# Changing a minibinder against a J domain-containing protein

A tyrosine on a loop of the target, a J domain-containing protein, was the landmark of this binding site, with side chains from binder helices 3 and 4 gathered around it. All structures and binding effects described here were predicted by computation, and none was measured.

Target sequence: MYDTLWAYISGSSLKFNMIGWPIAIGAEGPEELTHSAIQSFVLDSRYAEGKTDRERLREAIKMWHPDKFNQRLAGRIDEEDRIMVKDGVDAVSQVLNNLLTTPGGSP

Starting binder, 89 residues: MKKERIMETIRELIEALKRLAEEGKASRGDKAVYYLAIEILELLESEEDGEDRELAKIYARYVLIYIDNQYPDNEEMVKIKEELIEALQ

That tyrosine was target Tyr47. Binder helix 3 ran past it and across target Phe41 and Met63, also reaching the target loop from Ile19 to Glu28. Binder helix 2 lay against target Leu14, Met18 and Leu73, beside the positively charged Arg72 and Arg76. Each mutant was made from the best design so far, called the baseline, and compared with it. All changes were in the binder.

Mutant 1. As a result of I38T and Y62I, predicted affinity decreased, and the baseline stood. On helix 3, binder Tyr62 had nestled against target Pro22, Phe41 and Met63 and hydrogen-bonded to Trp64, whereas isoleucine reached only Phe41. On helix 2, binder Thr38 gave up the contact with target Ser10. Losing the long phenolic side chain was the likelier cause, although the changes were not tested separately.

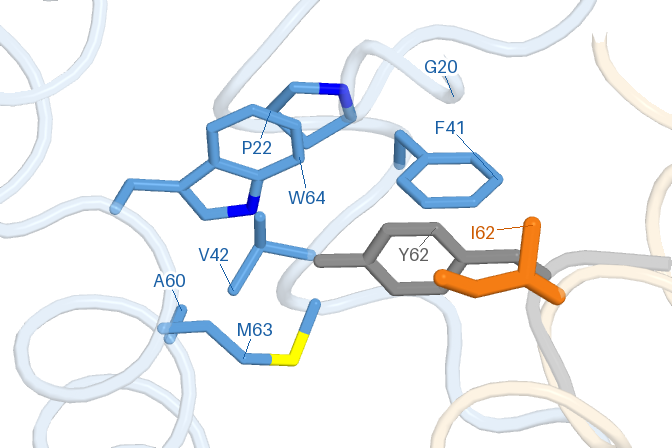
Y62I, with the old side chain in gray, the new one in orange, and target residues including Pro22, Phe41, Met63 and Trp64 in blue. Each close-up shows one of several predicted models, with close polar atoms joined by dashes; the text counts only contacts that most of the models share.

Mutant 2. Incorporating Y66K and I85F boosted predicted affinity, and both entered the baseline. On helix 3, binder Tyr66 had hydrogen-bonded to the backbone of target Trp21 and leaned on Ala24 and Ile25. Lysine bonded to the backbone of target Trp21, Ile23 and Ile25 and lay against Phe41, which suggested that the loop's carbonyl oxygens suited a flexible, positively charged donor. On helix 4, binder Phe85 kept the isoleucine's contact with target Tyr47 and may also have contributed.

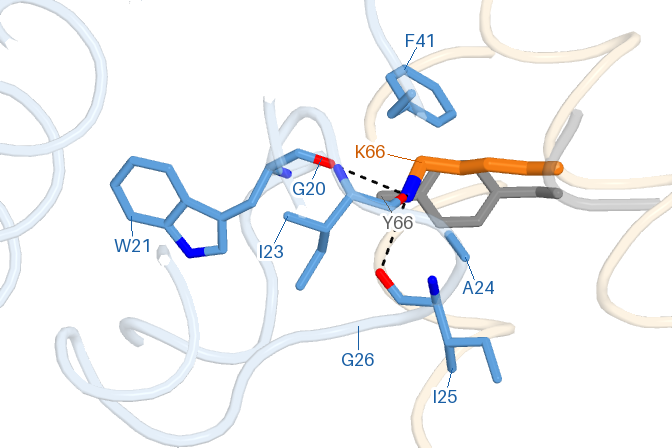
Y66K beside target Trp21, Ile23, Ala24, Ile25 and Phe41.

Mutant 3. The K31N and L43Y changes were about neutral for modelled binding and were not kept. Binder Asn31 touched target Thr4, whereas the lysine had touched Met18. Further along helix 2, binder Tyr43 rested against target Arg72 just as leucine had, so the larger ring apparently found little extra to do.

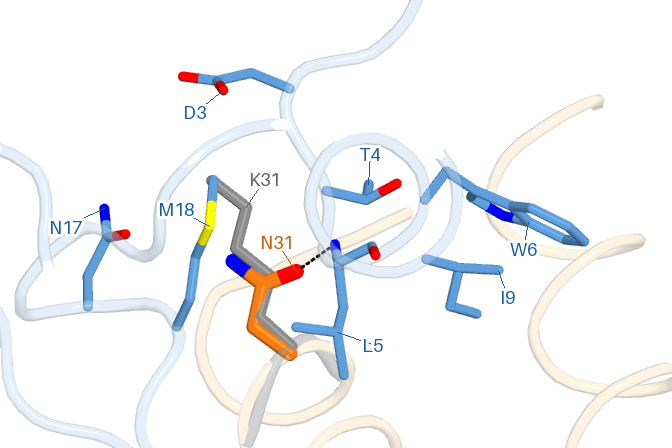
K31N near target Thr4, Asn17 and Met18.

Mutant 4. With Q70R and Q89F, computed affinity diminished versus the baseline, and both were dropped. Binder Gln70 on helix 3 had sat against target Ile25, but arginine only grazed Ala24 and Ile25. Binder Phe89, at the chain's end, made closer contact with target Glu49, though a carboxylate is a poor partner for a nonpolar ring. Either change could have accounted for the decline.

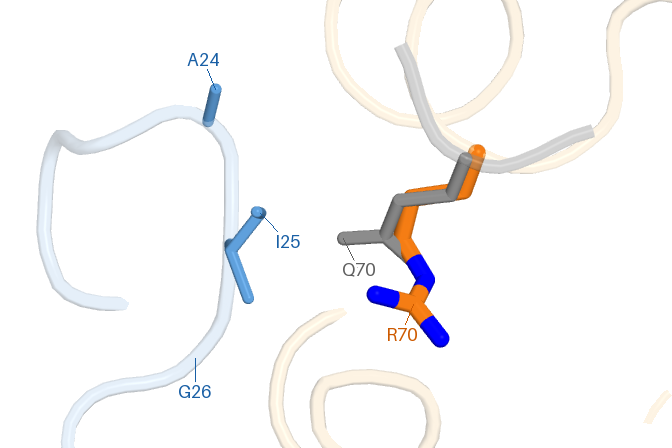
Q70R next to target Ala24, Ile25 and Gly26.

Mutant 5. Predicted binding under E15I and I65H was roughly preserved, leaving the baseline in place. Binder position 15 on helix 1 had no lasting target contact in either form. On helix 3, binder His65 kept the isoleucine's contacts with target Phe41, Asp44 and Tyr47 and added a hydrogen bond to the backbone of Arg46. The cost of taking a polar ring out of water may have offset that bond.

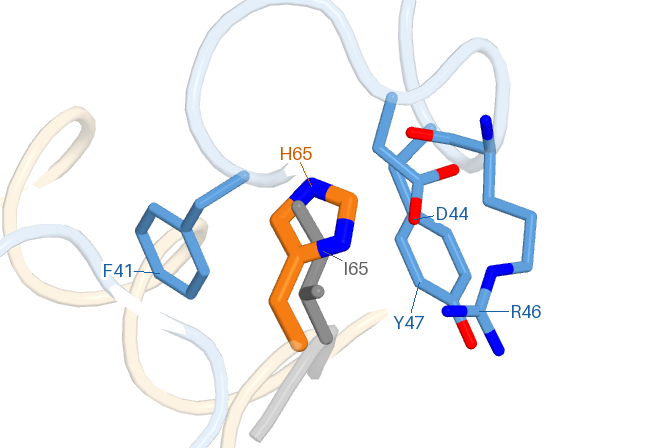
I65H among target Phe41, Asp44, Arg46 and Tyr47.

Mutant 6. After I14L and L17F, expected affinity held about level, and neither was carried forward. Binder Leu14 picked up a contact with target Tyr2, while binder Phe17, like the leucine before it, found no steady partner on the target. These hydrophobic exchanges on helix 1 seemed too peripheral to matter much.

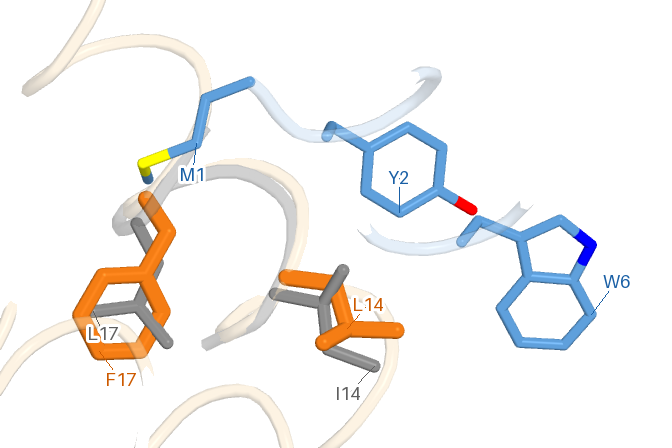
I14L and L17F with target Met1, Tyr2 and Trp6.

Mutant 7. Incorporating I38V and N69S did not appreciably alter predicted affinity, so the baseline stayed. Binder Val38 lost the contact that isoleucine now made with target Tyr2. On helix 3, binder Ser69 still touched target Ala24 but lacked the asparagine's hydrogen bond to Arg46. That bond was probably worth little, as is common where water competes for polar groups.

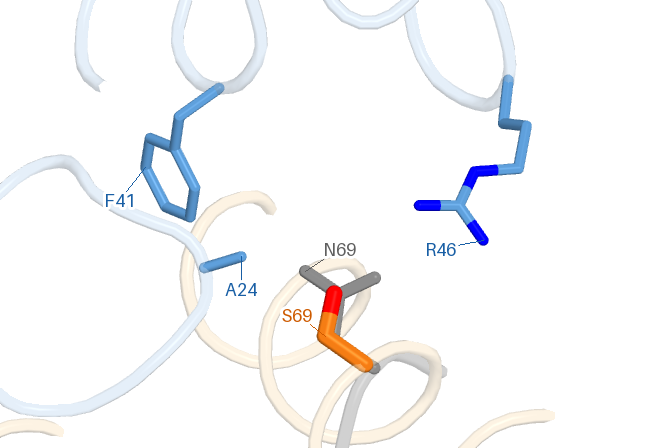
N69S near target Ala24, Phe41 and Arg46.

Mutant 8. The E51D and L55M changes on helix 3 were essentially neutral for computed binding and were set aside. Binder Glu51 had only brushed target Lys68 in this baseline, and the shorter aspartate made no steady contact. Binder Met55 lay against target Lys68 instead of Met63, apparently an even trade.

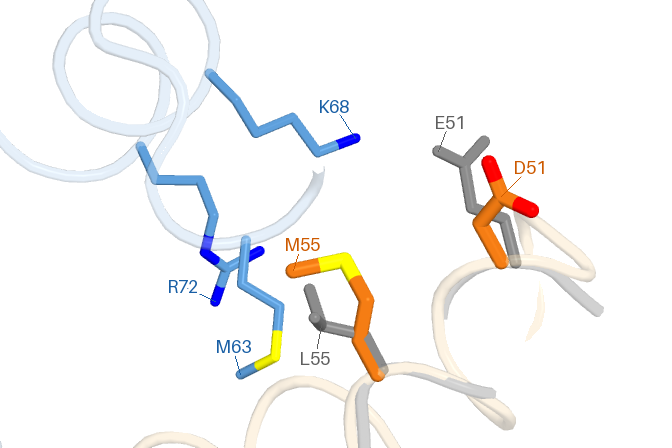
L55M and E51D with target Met63, Lys68 and Arg72.

Mutant 9. With I14F and Y62L, predicted affinity fell far below the baseline, and the pair was discarded. Binder Phe14 made no stable target contact, and binder Leu62 still touched target Phe41 and Met63, as tyrosine had. Nearby, binder Leu55 parted from target Met63, but the contacts did not explain so large a drop. Together with mutant 1, the result suggested that smaller aliphatic side chains could not stand in for the ring of binder Tyr62.

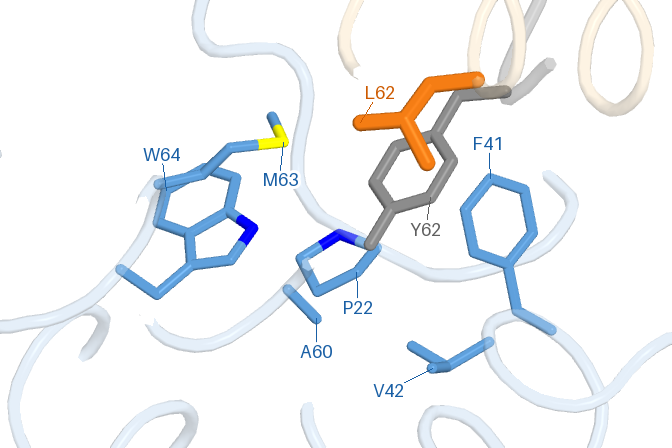
Y62L among target Pro22, Phe41, Met63 and Trp64.

Mutant 10. Modelled binding under L64M and N69V was more or less preserved, and the baseline was unchanged. On helix 3, binder Met64 took over the leucine's contact with target Tyr47. Binder Val69 stayed against target Ala24 but could not hydrogen-bond to Arg46, which again implied that this bond was dispensable.

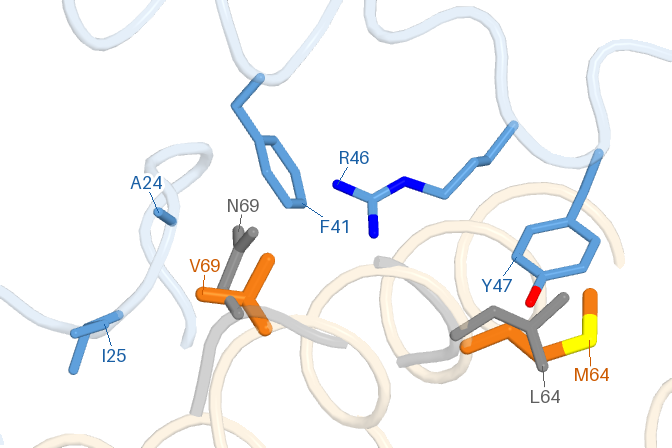
N69V and L64M beside target Ala24, Arg46 and Tyr47.

Mutant 11. As a result of E51A and K66Y, computed affinity decreased, and neither was kept. Binder Ala51 lost only a glancing contact with target Lys68. The restored binder Tyr66 merely skimmed target Ala24, giving up the lysine's backbone hydrogen bonds to Trp21, Ile23 and Ile25 and its contact with Phe41. This strengthened the case for lysine, although the accompanying loss of a negative charge could also have mattered.

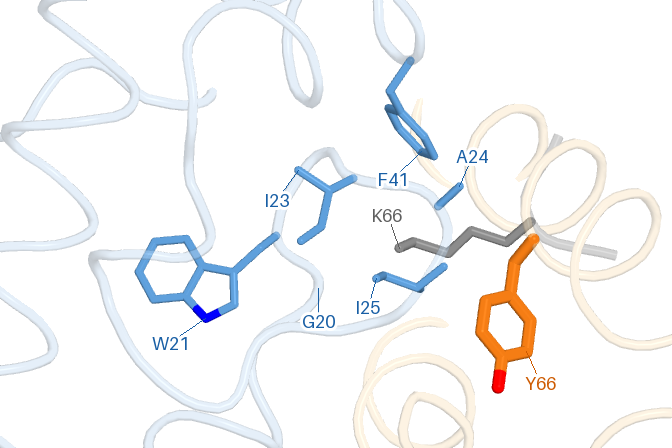
K66Y beside target Trp21, Ile23, Ala24, Ile25 and Phe41.

Mutant 12. Incorporating K31P and Y35F raised predicted affinity, and this mutant became the baseline. Binder Pro31 kept the contact with target Met18 and added Asn17. Proline often fits near the start of a helix and may have steadied helix 2. Binder Phe35 let go of target Ile19 and Gly20 but stayed among Leu14, Met18 and Leu73, a nonpolar patch that plausibly preferred a ring without a hydroxyl. The gain could not be assigned to either change alone.

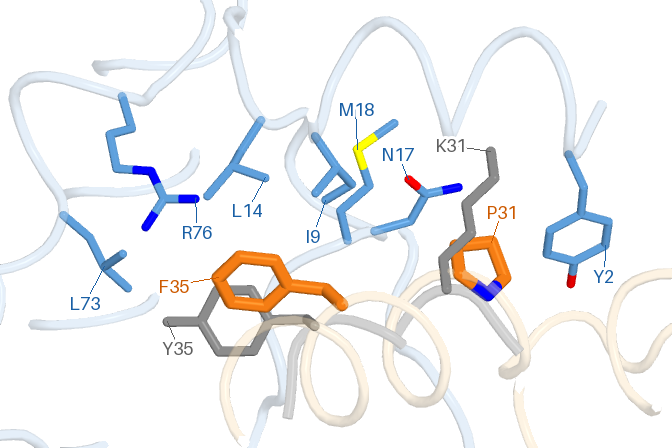
Y35F and K31P with target Leu14, Asn17, Met18 and Leu73.

Mutant 13. The Y34F and L36F changes hurt modelled binding and were rejected. On helix 2, binder Tyr34 had spanned target Leu5, Trp6 and Ile9, whereas phenylalanine touched only Leu5. Binder Phe36 met target Gly20 as leucine had, but binder Tyr62 lost its contact with target Pro22 and its hydrogen bond to Trp64. The missing hydroxyl, or crowding by the added ring, may have unsettled the fit.

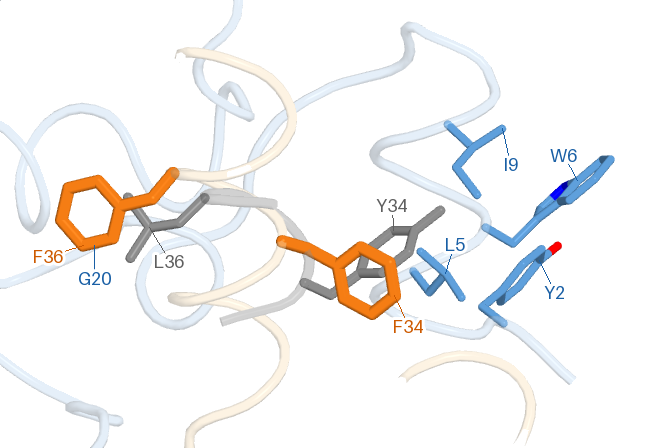
Y34F and L36F near target Leu5, Trp6, Ile9 and Gly20.

Mutant 14. With E15A and Y59R, predicted affinity improved over the baseline, and both were carried forward. Binder position 15 still had no steady target contact. On helix 3, binder Arg59 lay against target Met63 as tyrosine had, but brought its positive charge close to target Arg72. Binder Phe35 gained contact with target Arg76 as binder Glu39 lost its salt bridge there. These contacts did not readily explain the gain, though alanine's preference for helices may have helped the fold.

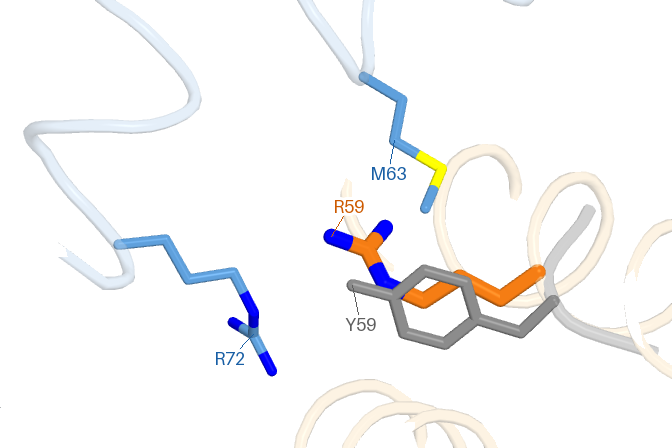
Y59R next to target Met63 and Arg72.

Mutant 15. Expected binding under A32V and I65M was severely impaired, so the baseline stood. On helix 2, binder Ala32 had lightly touched the target from Asn17 to Gly20, and valine pressed against Met18, Ile19 and Gly20. Binder Met65 kept target Phe41 and Tyr47 but lost Asp44. Binder Phe35 also left target Met18, and binder Glu39 lost its salt bridge to target Arg72. Valine may have wedged helix 2 away, or the flexible methionine may have fitted poorly.

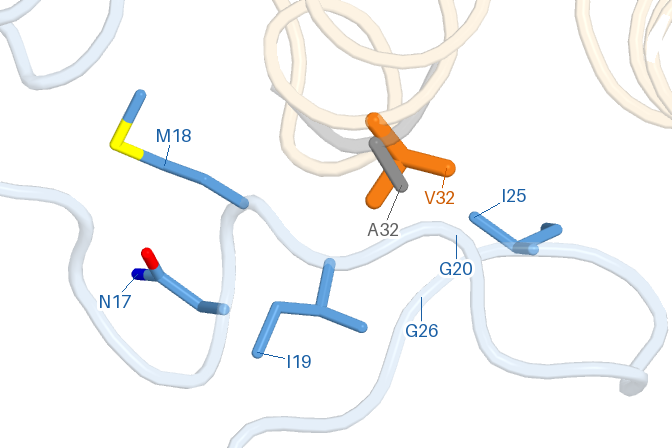
A32V beside target Asn17, Met18, Ile19 and Gly20.

Mutant 16. As a result of R61M and K81Y, predicted affinity decreased sharply, and both were discarded. On helix 3, binder Arg61 had formed a salt bridge with target Glu59 despite lying near Lys51, whereas methionine made no lasting contact. On helix 4, binder Tyr81 only grazed target Tyr47, like the lysine before it. The binder shifted on the target and its helix 2 contacts rearranged, hinting that the salt bridge had helped to position it.

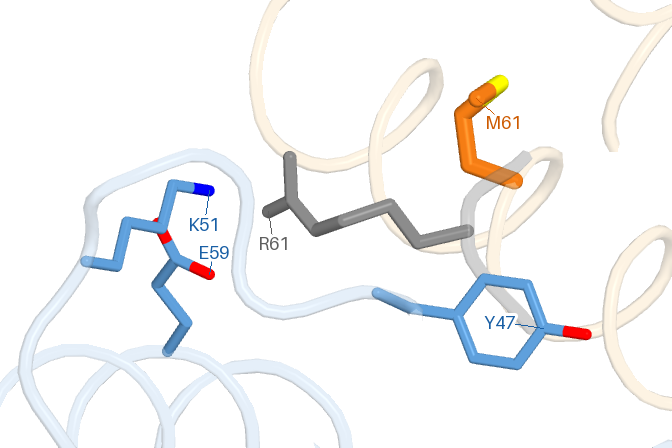
R61M with target Tyr47, Lys51 and Glu59.

The best design overall was mutant 14, which carried E15A, K31P, Y35F, Y59R, Y66K and I85F. It was predicted to bind far better than the starting binder, and its interface was modelled with confidence.

Final binder: MKKERIMETIRELIAALKRLAEEGKASRGDPAVYFLAIEILELLESEEDGEDRELAKIRARYVLIKIDNQYPDNEEMVKIKEELFEALQ

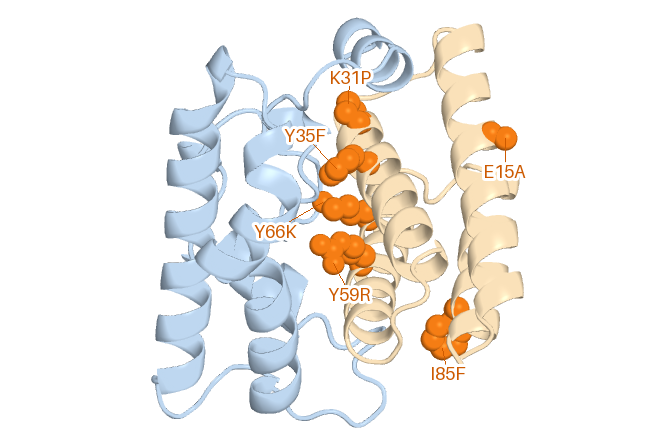
The whole final complex, with the target in pale blue, the binder in pale orange and the side chains that differ from the start as orange spheres.

Because changes always came in pairs, the preferences of individual positions remained inferences. On binder helix 3, the predictions favored a tyrosine at 62 against target Pro22, Phe41, Met63 and Trp64, and a lysine at 66 donating hydrogen bonds to the target backbone at Trp21 and Ile23. They also favored arginines at binder positions 61 and 59, facing target Glu59 and Met63 respectively. Around target Tyr47, the best design placed the binder's hydrophobic Leu64, Ile65 and Phe85, along with Asp68, which hydrogen-bonded to that tyrosine and paired with target Arg46.

On binder helix 2, the predictions favored proline at 31, a small residue at 32, tyrosine at 34 and phenylalanine at 35, with the acidic Glu39 and Glu42 facing the target's Arg72 and Arg76 patch. Binder positions 64 and 69 tolerated the alternatives tried. The designs disfavored by the predictions included those with an aliphatic residue at binder position 62, tyrosine at 66, an uncharged methionine at 61, or extra bulk at 32 or 36, where the binder already lay close to the target's loop.